# Fitting a minibinder to a Lachnospiraceae peptidase domain

A tryptophan sits in a loop of this target site, which also takes in a helix, several strands and the loop near the N terminus. The target is a Peptidase S24/S26A/S26B/S26C domain-containing protein from Lachnospiraceae, and the binder had 82 residues.

Target sequence: MRNAHQVDTEEYLKAVSALIAEGREVTVPVRGGSMNPFLADNRDCVLLVPVPERLRRGDIVLFRRSSGQYVLHRIVAVRRSRPGGHEPVYFMRGDAQEMTEGPVARAQVRALAARVMRQGRWLTDRDLRVLFFRHLWCRRYFPRRAALAVYRLVRRITADRTADNLQDSR

Starting binder: ELKYSPENVEVKIIEIDGKEFLPIVARPEGEKAYLLVLLRLDDSKVYEFDVEMGGKVVARFRATLVSRDGLNAKYKVEKLPL

Predicted starting complex, target first:
Amino acid sequence: MRNAHQVDTEEYLKAVSALIAEGREVTVPVRGGSMNPFLADNRDCVLLVPVPERLRRGDIVLFRRSSGQYVLHRIVAVRRSRPGGHEPVYFMRGDAQEMTEGPVARAQVRALAARVMRQGRWLTDRDLRVLFFRHLWCRRYFPRRAALAVYRLVRRITADRTADNLQDSR
Amino acid sequence: ELKYSPENVEVKIIEIDGKEFLPIVARPEGEKAYLLVLLRLDDSKVYEFDVEMGGKVVARFRATLVSRDGLNAKYKVEKLPL
Repeated sequence: MRNAHQVDTEEYLKAVSALIAEGREVTVPVRGGSMNPFLADNRDCVLLVPVPERLRRGDIVLFRRSSGQYVLHRIVAVRRSRPGGHEPVYFMRGDAQEMTEGPVARAQVRALAARVMRQGRWLTDRDLRVLFFRHLWCRRYFPRRAALAVYRLVRRITADRTADNLQDSR
Repeated sequence: ELKYSPENVEVKIIEIDGKEFLPIVARPEGEKAYLLVLLRLDDSKVYEFDVEMGGKVVARFRATLVSRDGLNAKYKVEKLPL
């Protein structure tokens, strides 16, 4: 019996966005590799919560592009849309990506990724990886290209068998 | 609600563009991650669904309607054999 009632990705994220707009919180799996190495597909889930009054550099957010695509990326800069304006605009970048996307309007931001679940546990606010990616990774002086090269090399050496093995609970 | 209960799950049905959706939080047995499963509702009272991770089915469930008052519903969620 197939999953005749399961929705496609667009409907899924649209419904998630609607839940968040009602003030609910929803945990969703991470898909894709654009937030590597901090977030990984088949490893991590994120808690999506309503957008707070203030969004800051380092926050990970779900936003909707003008194309209608939903994207989970990190805010790397916050600016004003024009001189004398009070509305902020945001610039986004996946942790694994080189290119910055923006300006993104606040109305396009649909949720904040407030916490990460990994291996059945919520990462704490004191987790060094959380602090490192929030405060250092997005800085322009940080050598992201070199760090990503090391990350990719380590993944290759440690063999994908361990990363894909769901039987470690046996 | 994001917490899981194997007996009864209280959920709020989401209405978008005239369609109704059932959000269920699932924790596949033997897995360490919580996954939100979203189902498009029709007139059915029982839904069977798979949870996939990395393209592989890791759990199967059956949700049976217990009660419904408007958009507030209670479902019994049972794990099915793989």

All structures and binding changes here came from computer prediction, and none was measured. Each candidate was made from, and compared with, the best design so far, called the parent. The starting binder had no reliable pose on the target.

## 1. L35->Y

Introducing L35->Y into the binder left its predicted affinity about unchanged. This replacement put an aromatic ring on the third strand, but neither version settled on the target, so there were no contacts to compare.

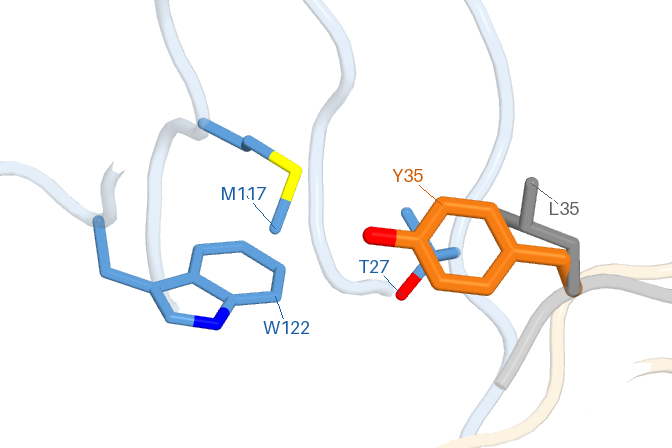
L35->Y near target T27, M117 and W122, with the old binder laid onto the new pose, the old side chain gray, the new one orange and target residues blue. Only one of the repeated predictions is pictured each time, with dashes for its possible hydrogen bonds; the text goes by what most predictions agree on, which may be fewer bonds.

## 2. E1->A

E1->A gave a binder likely on par with the parent. Removing the acidic side chain from the N-terminal loop left the placement as uncertain as before.

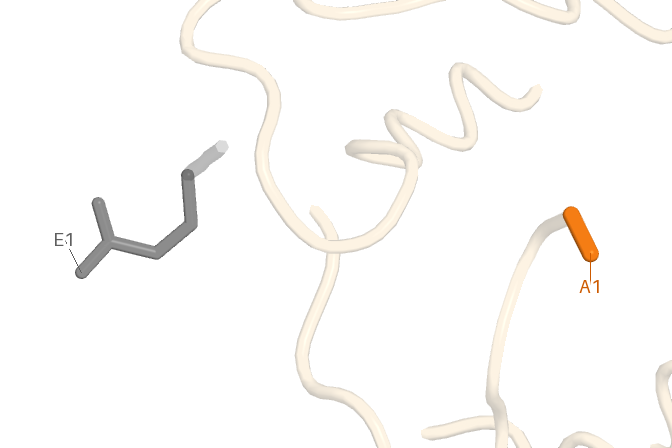
E1->A, with the old binder laid onto the new pose and no target residue near enough to draw.

## 3. L36->D + L39->M + F49->S

With L36->D + L39->M + F49->S engineered in, the target was predicted to find the binder a looser partner. There was still no dependable pose. Making two hydrophobic residues polar, on the third and fourth strands, may have harmed the sheet, but the replacements could not be judged separately.

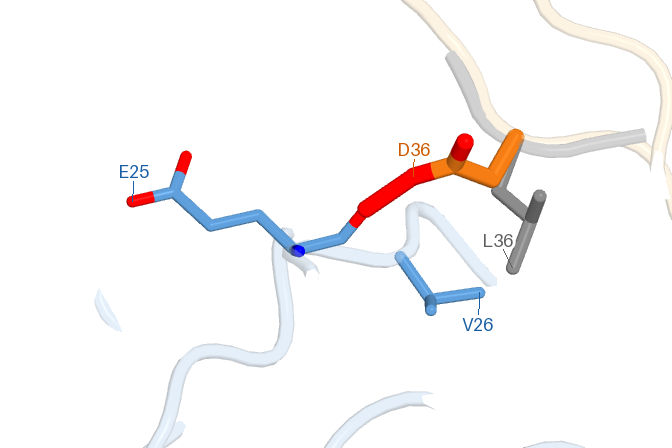
L36->D near target E25 and V26, with the old binder overlaid on the new pose.

## 4. V58->M

Edited by V58->M, the binder was predicted to bind about as strongly as before. A longer, more flexible side chain on the fifth strand did not resolve where it sat.

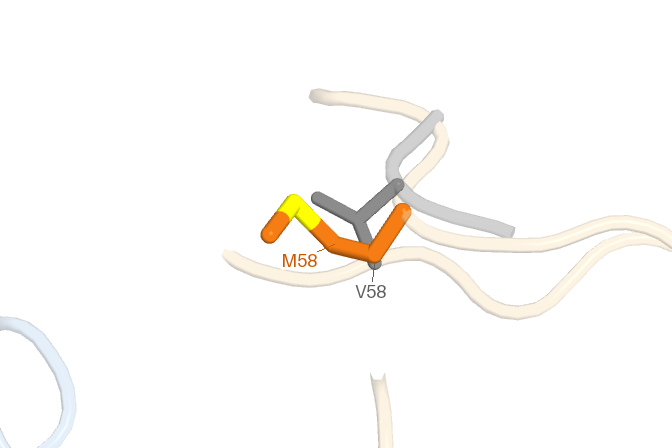
V58->M, with the old binder overlaid on the new pose and no target residue within drawing range.

## 5. F49->Y

In simulations of the complex, the F49->Y variant bound about as favorably as the parent. The tyrosine, on the fourth strand, only grazed target N3, apparently too little to matter.

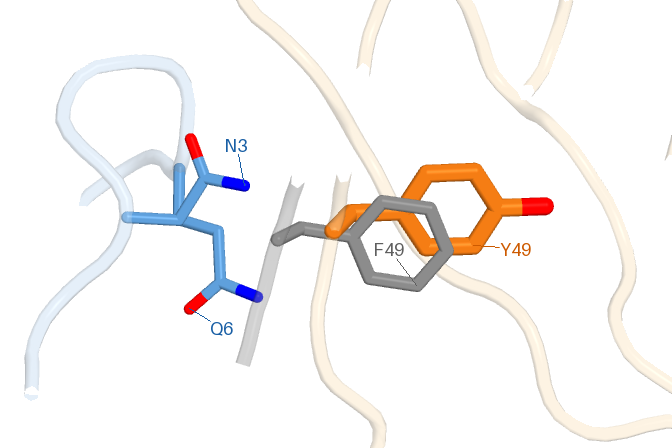
F49->Y beside target N3 and Q6.

## 6. Y34->W

Y34->W was expected to leave binding much as it was. Where the parent had no settled contacts, this third-strand position now made backbone hydrogen bonds with target T27. Those bonds alone brought no clear benefit, and the starting design remained the parent.

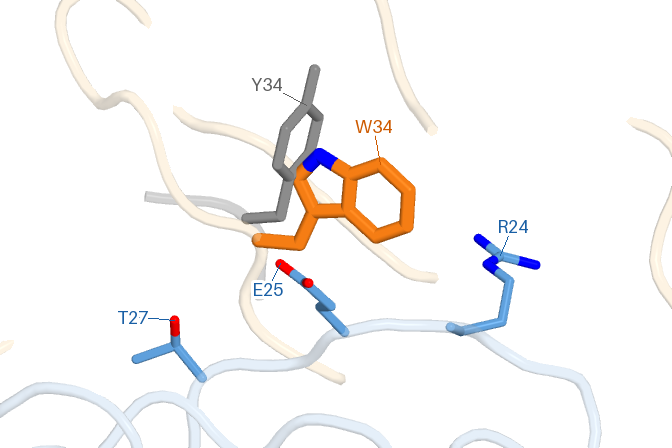
Y34->W near target R24, E25 and T27, with the old binder overlaid on the new pose.

## 7. K12->Y

Introducing K12->Y into the binder decreased its predicted affinity. The first strand traded a charge for a ring, but with neither version reliably placed, contacts could not explain the loss.

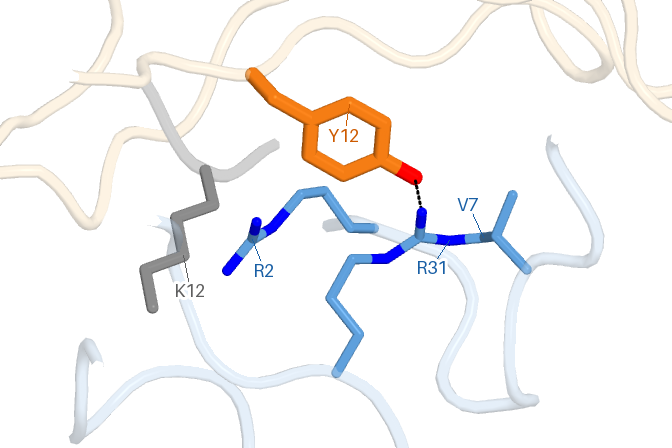
K12->Y near target R2, V7 and R31, with the old binder overlaid on the new pose.

## 8. E1->N + V25->M + Y34->D

E1->N + V25->M + Y34->D made a likely better binder than the parent, and this candidate took its place. The binder now had a defined position. Its M25, on the second strand, lay against target V26, and its D34 made a backbone hydrogen bond to target T27, while N1 had no lasting contact.

Methionine suits a nonpolar neighbor like valine. Tryptophan at position 34 had also bonded to T27 without a gain, so that bond was probably not the whole story, and no single replacement could be credited.

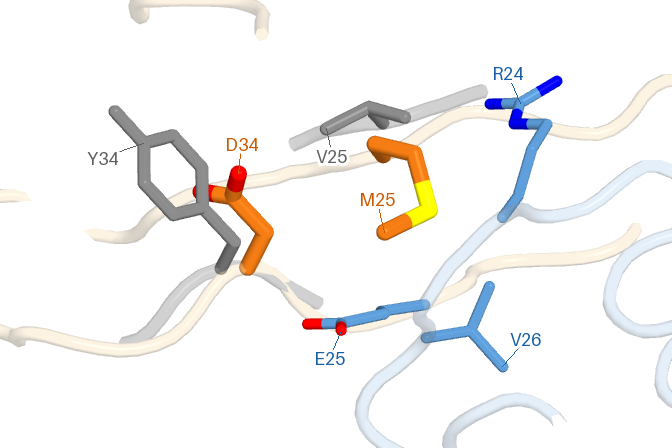
Y34->D and V25->M near target R24, E25 and V26, with the old binder overlaid on the new pose.

## 9. P23->L

With P23->L built in, the target was predicted to find the binder a tighter partner, and the replacement was kept. Proline on the second strand had only brushed L19 in the target's helix, whereas leucine packed against it. Leucine reaches farther and restores the backbone NH that proline lacks, so both packing and strand geometry may have benefited.

Elsewhere, binder L2 met target M117, R40 met target H5, and D34 paired backbone to backbone with target T27. Binder I14, K19 and A33 lost their contacts with target L19, E11 and W122, respectively.

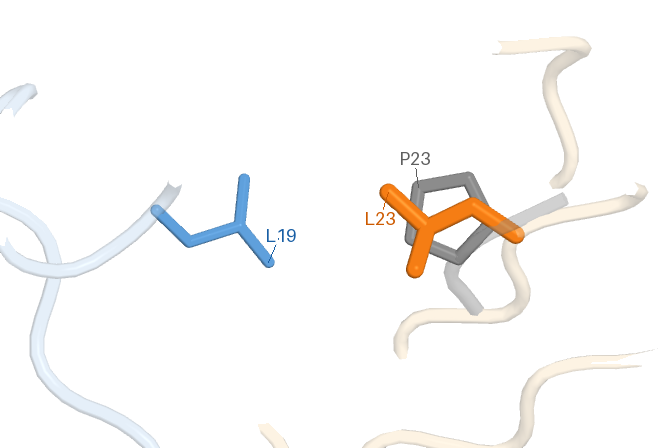
P23->L next to target L19.

## 10. E31->Q + L38->F + D42->L

Edited by E31->Q + L38->F + D42->L, the binder was predicted to bind less strongly. Its loop residues E31 and D42 had hydrogen-bonded to target W122 and H5, as carboxylates readily do with ring NH groups. Q31 hardly reached the tryptophan, and L42 kept no regular contact.

On the third strand, L38 had nestled among target V7, Y12 and A15, but phenylalanine held none of them. Binder L36 also lost its hold on target Y12. Any of the three replacements could have been responsible.

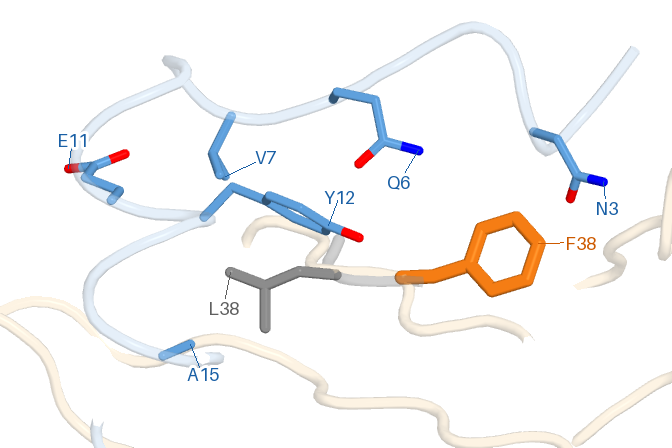
L38->F with target V7, E11, Y12 and A15.

## 11. L36->F + R40->Y + S44->E

In simulations, the L36->F + R40->Y + S44->E variant bound far less favorably than the parent. Binder L36 had packed against target Y12, V16, L19 and V26, and phenylalanine kept only the last two of those packing contacts. Y40 preserved the backbone pairing with target H5 but lost arginine's salt bridge to target E11 and its hydrogen bond to the Q6 backbone.

A new hydrogen bond from loop residue E44 to target H5 did not compensate. Poorer hydrophobic fit and the lost charge pair were both plausible causes.

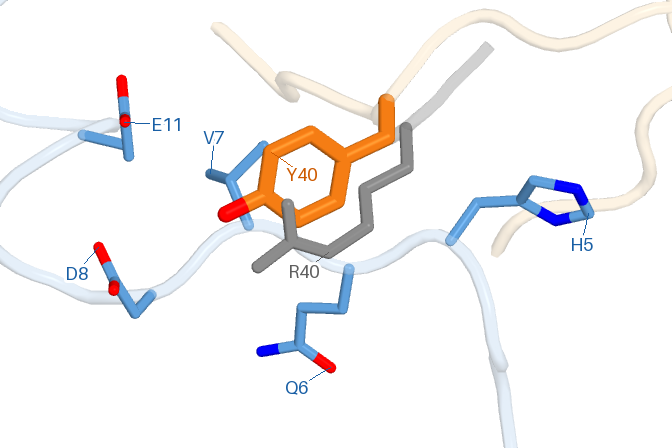
R40->Y with target H5, Q6, V7 and E11.

## 12. L39->N

L39->N was expected to weaken binding. Both side chains rested on target H5 from the third strand, though asparagine offers less nonpolar surface and is a poorer strand former. Binder E48 also lost a backbone hydrogen bond to target N3, while K19 regained its salt bridge to target E11. The contacts gave only a partial explanation.

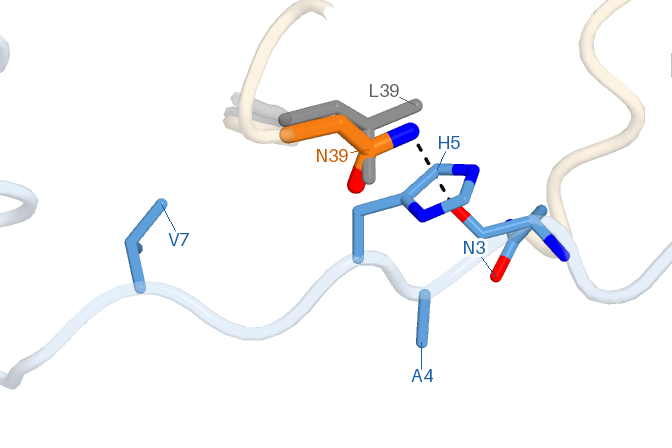
L39->N with target N3, A4, H5 and V7.

## 13. M53->E

Introducing M53->E into the binder increased its predicted affinity, making this the new parent. Methionine on the fourth strand had touched target C45 and M117, and glutamate kept only M117. Elsewhere, binder K19 formed its salt bridge with target E11 and L35 packed against target T27, while L2 left target M117.

The local contacts did not account for the gain. A polar residue may simply have suited this position better.

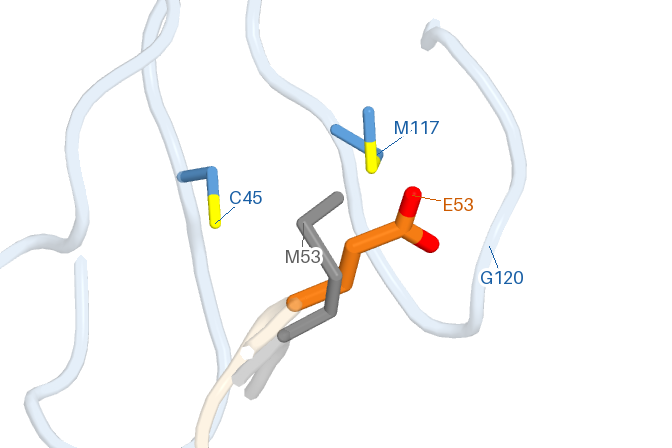
M53->E with target C45, M117 and G120.

## 14. L38->Y + D50->M + G54->Q

L38->Y + D50->M + G54->Q made a likely far poorer binder than the parent, and the pose became unreliable. In the parent, L38 had packed against target V7, E11, Y12 and A15, D50 on the fourth strand had touched target M1, and loop residue G54 had skimmed the target from N42 to C45.

A ring at 38 or a side chain at 54 could have caused crowding. This was the second setback involving an aromatic at 38, though neither tested it alone.

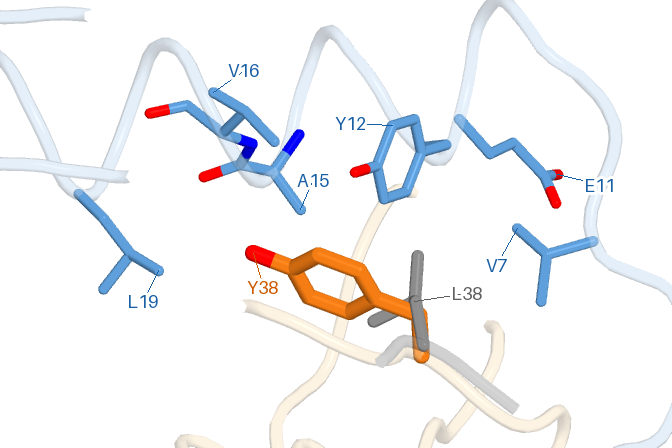
L38->Y with target V7, E11, Y12, A15, V16 and L19.

## 15. E53->H

With E53->H engineered in, the target was predicted to find the binder an essentially unchanged partner, so glutamate stayed. Histidine leaned on target M117 just as glutamate had, although binder K32 lost a salt bridge to target E25. The result suggested that the earlier gain at position 53 had not required a negative charge.

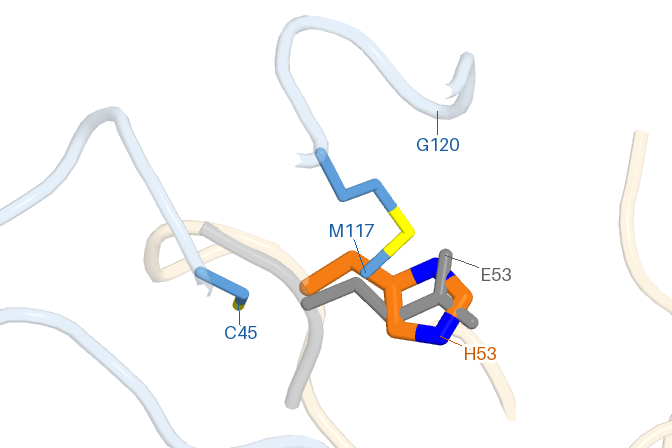
E53->H with target C45, M117 and G120.

## 16. L36->I

Edited by L36->I, the binder was predicted to bind more strongly, and this candidate became the parent. Isoleucine kept leucine's packing against target Y12, V16, L19 and V26, along with the backbone hydrogen bond to Y12, and added a backbone-to-backbone bond with target T27. Binder L2 returned to target M117, while the salt bridge from K32 to target E25 was lost.

Beta-branched residues favor strands, so isoleucine may have aligned the backbone for pairing while filling the same hydrophobic space.

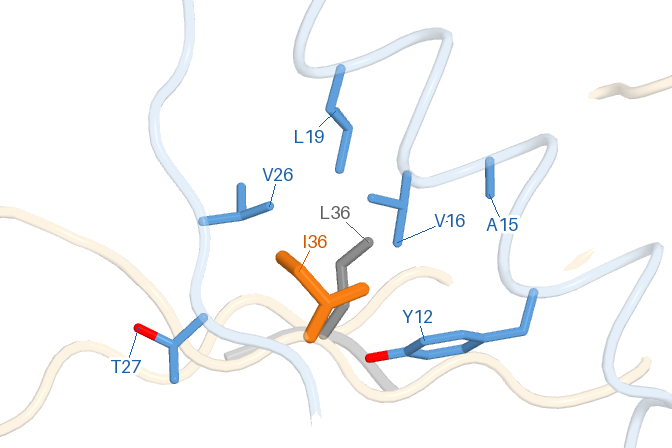
L36->I with target Y12, A15, V16, L19, V26 and T27.

## 17. K19->R + E31->I + G55->A

In simulations, the K19->R + E31->I + G55->A variant bound far less favorably than the parent. Arginine on the second strand kept the salt bridge to target E11. I31 swapped the hydrogen bond to target W122 for packing, and loop residue A55 pressed on target N42, which glycine had only brushed.

Binder I36 also lost its backbone bond to target T27. The missing hydrogen bonds, or strain from replacing a loop glycine, might have explained the drop, but no cause was isolated.

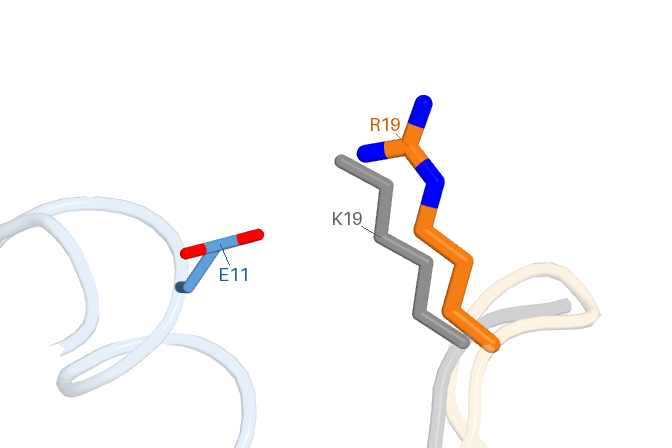
K19->R next to target E11.

## The resulting design

The best design was candidate 16, carrying E1->N + P23->L + V25->M + Y34->D + L36->I + M53->E. It had a confident modelled interface and was predicted to bind far better than the start.

Final binder: NLKYSPENVEVKIIEIDGKEFLLIMARPEGEKADLIVLLRLDDSKVYEFDVEEGGKVVARFRATLVSRDGLNAKYKVEKLPL

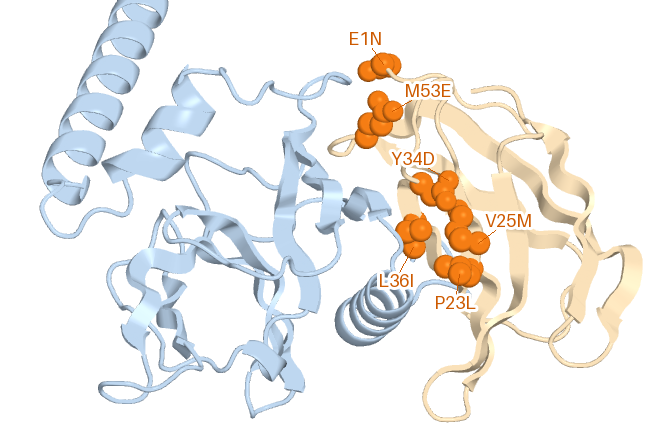
The whole final complex, with the target pale blue, the binder pale orange and side chains that differ from the start as orange spheres.

## What the target wants

The predictions favored a binder whose third strand paired with the target backbone at both ends, through D34 and I36 at target T27 and through R40 at target H5. Aliphatic side chains suited the hydrophobic core of the site: L23 on target L19, I36 on target Y12, V16, L19 and V26, and L38 on target V7, Y12 and A15. Leucine at 39, against target H5, did better than asparagine.

Around that core, the favored design placed positive charges (K19 and R40) at target E11, and acidic residues at target K14 (D17), W122 (E31) and H5 (D42). Position 53, beside target M117, did equally well with glutamate or histidine.

The predictions argued against aromatics at binder positions 36 and 38, giving up the charges at 31, 40 and 42, and enlarging G54 or G55. These warnings all came from combined replacements, so they were less certain than the individually tested preferences for L23, I36, L39 and E53.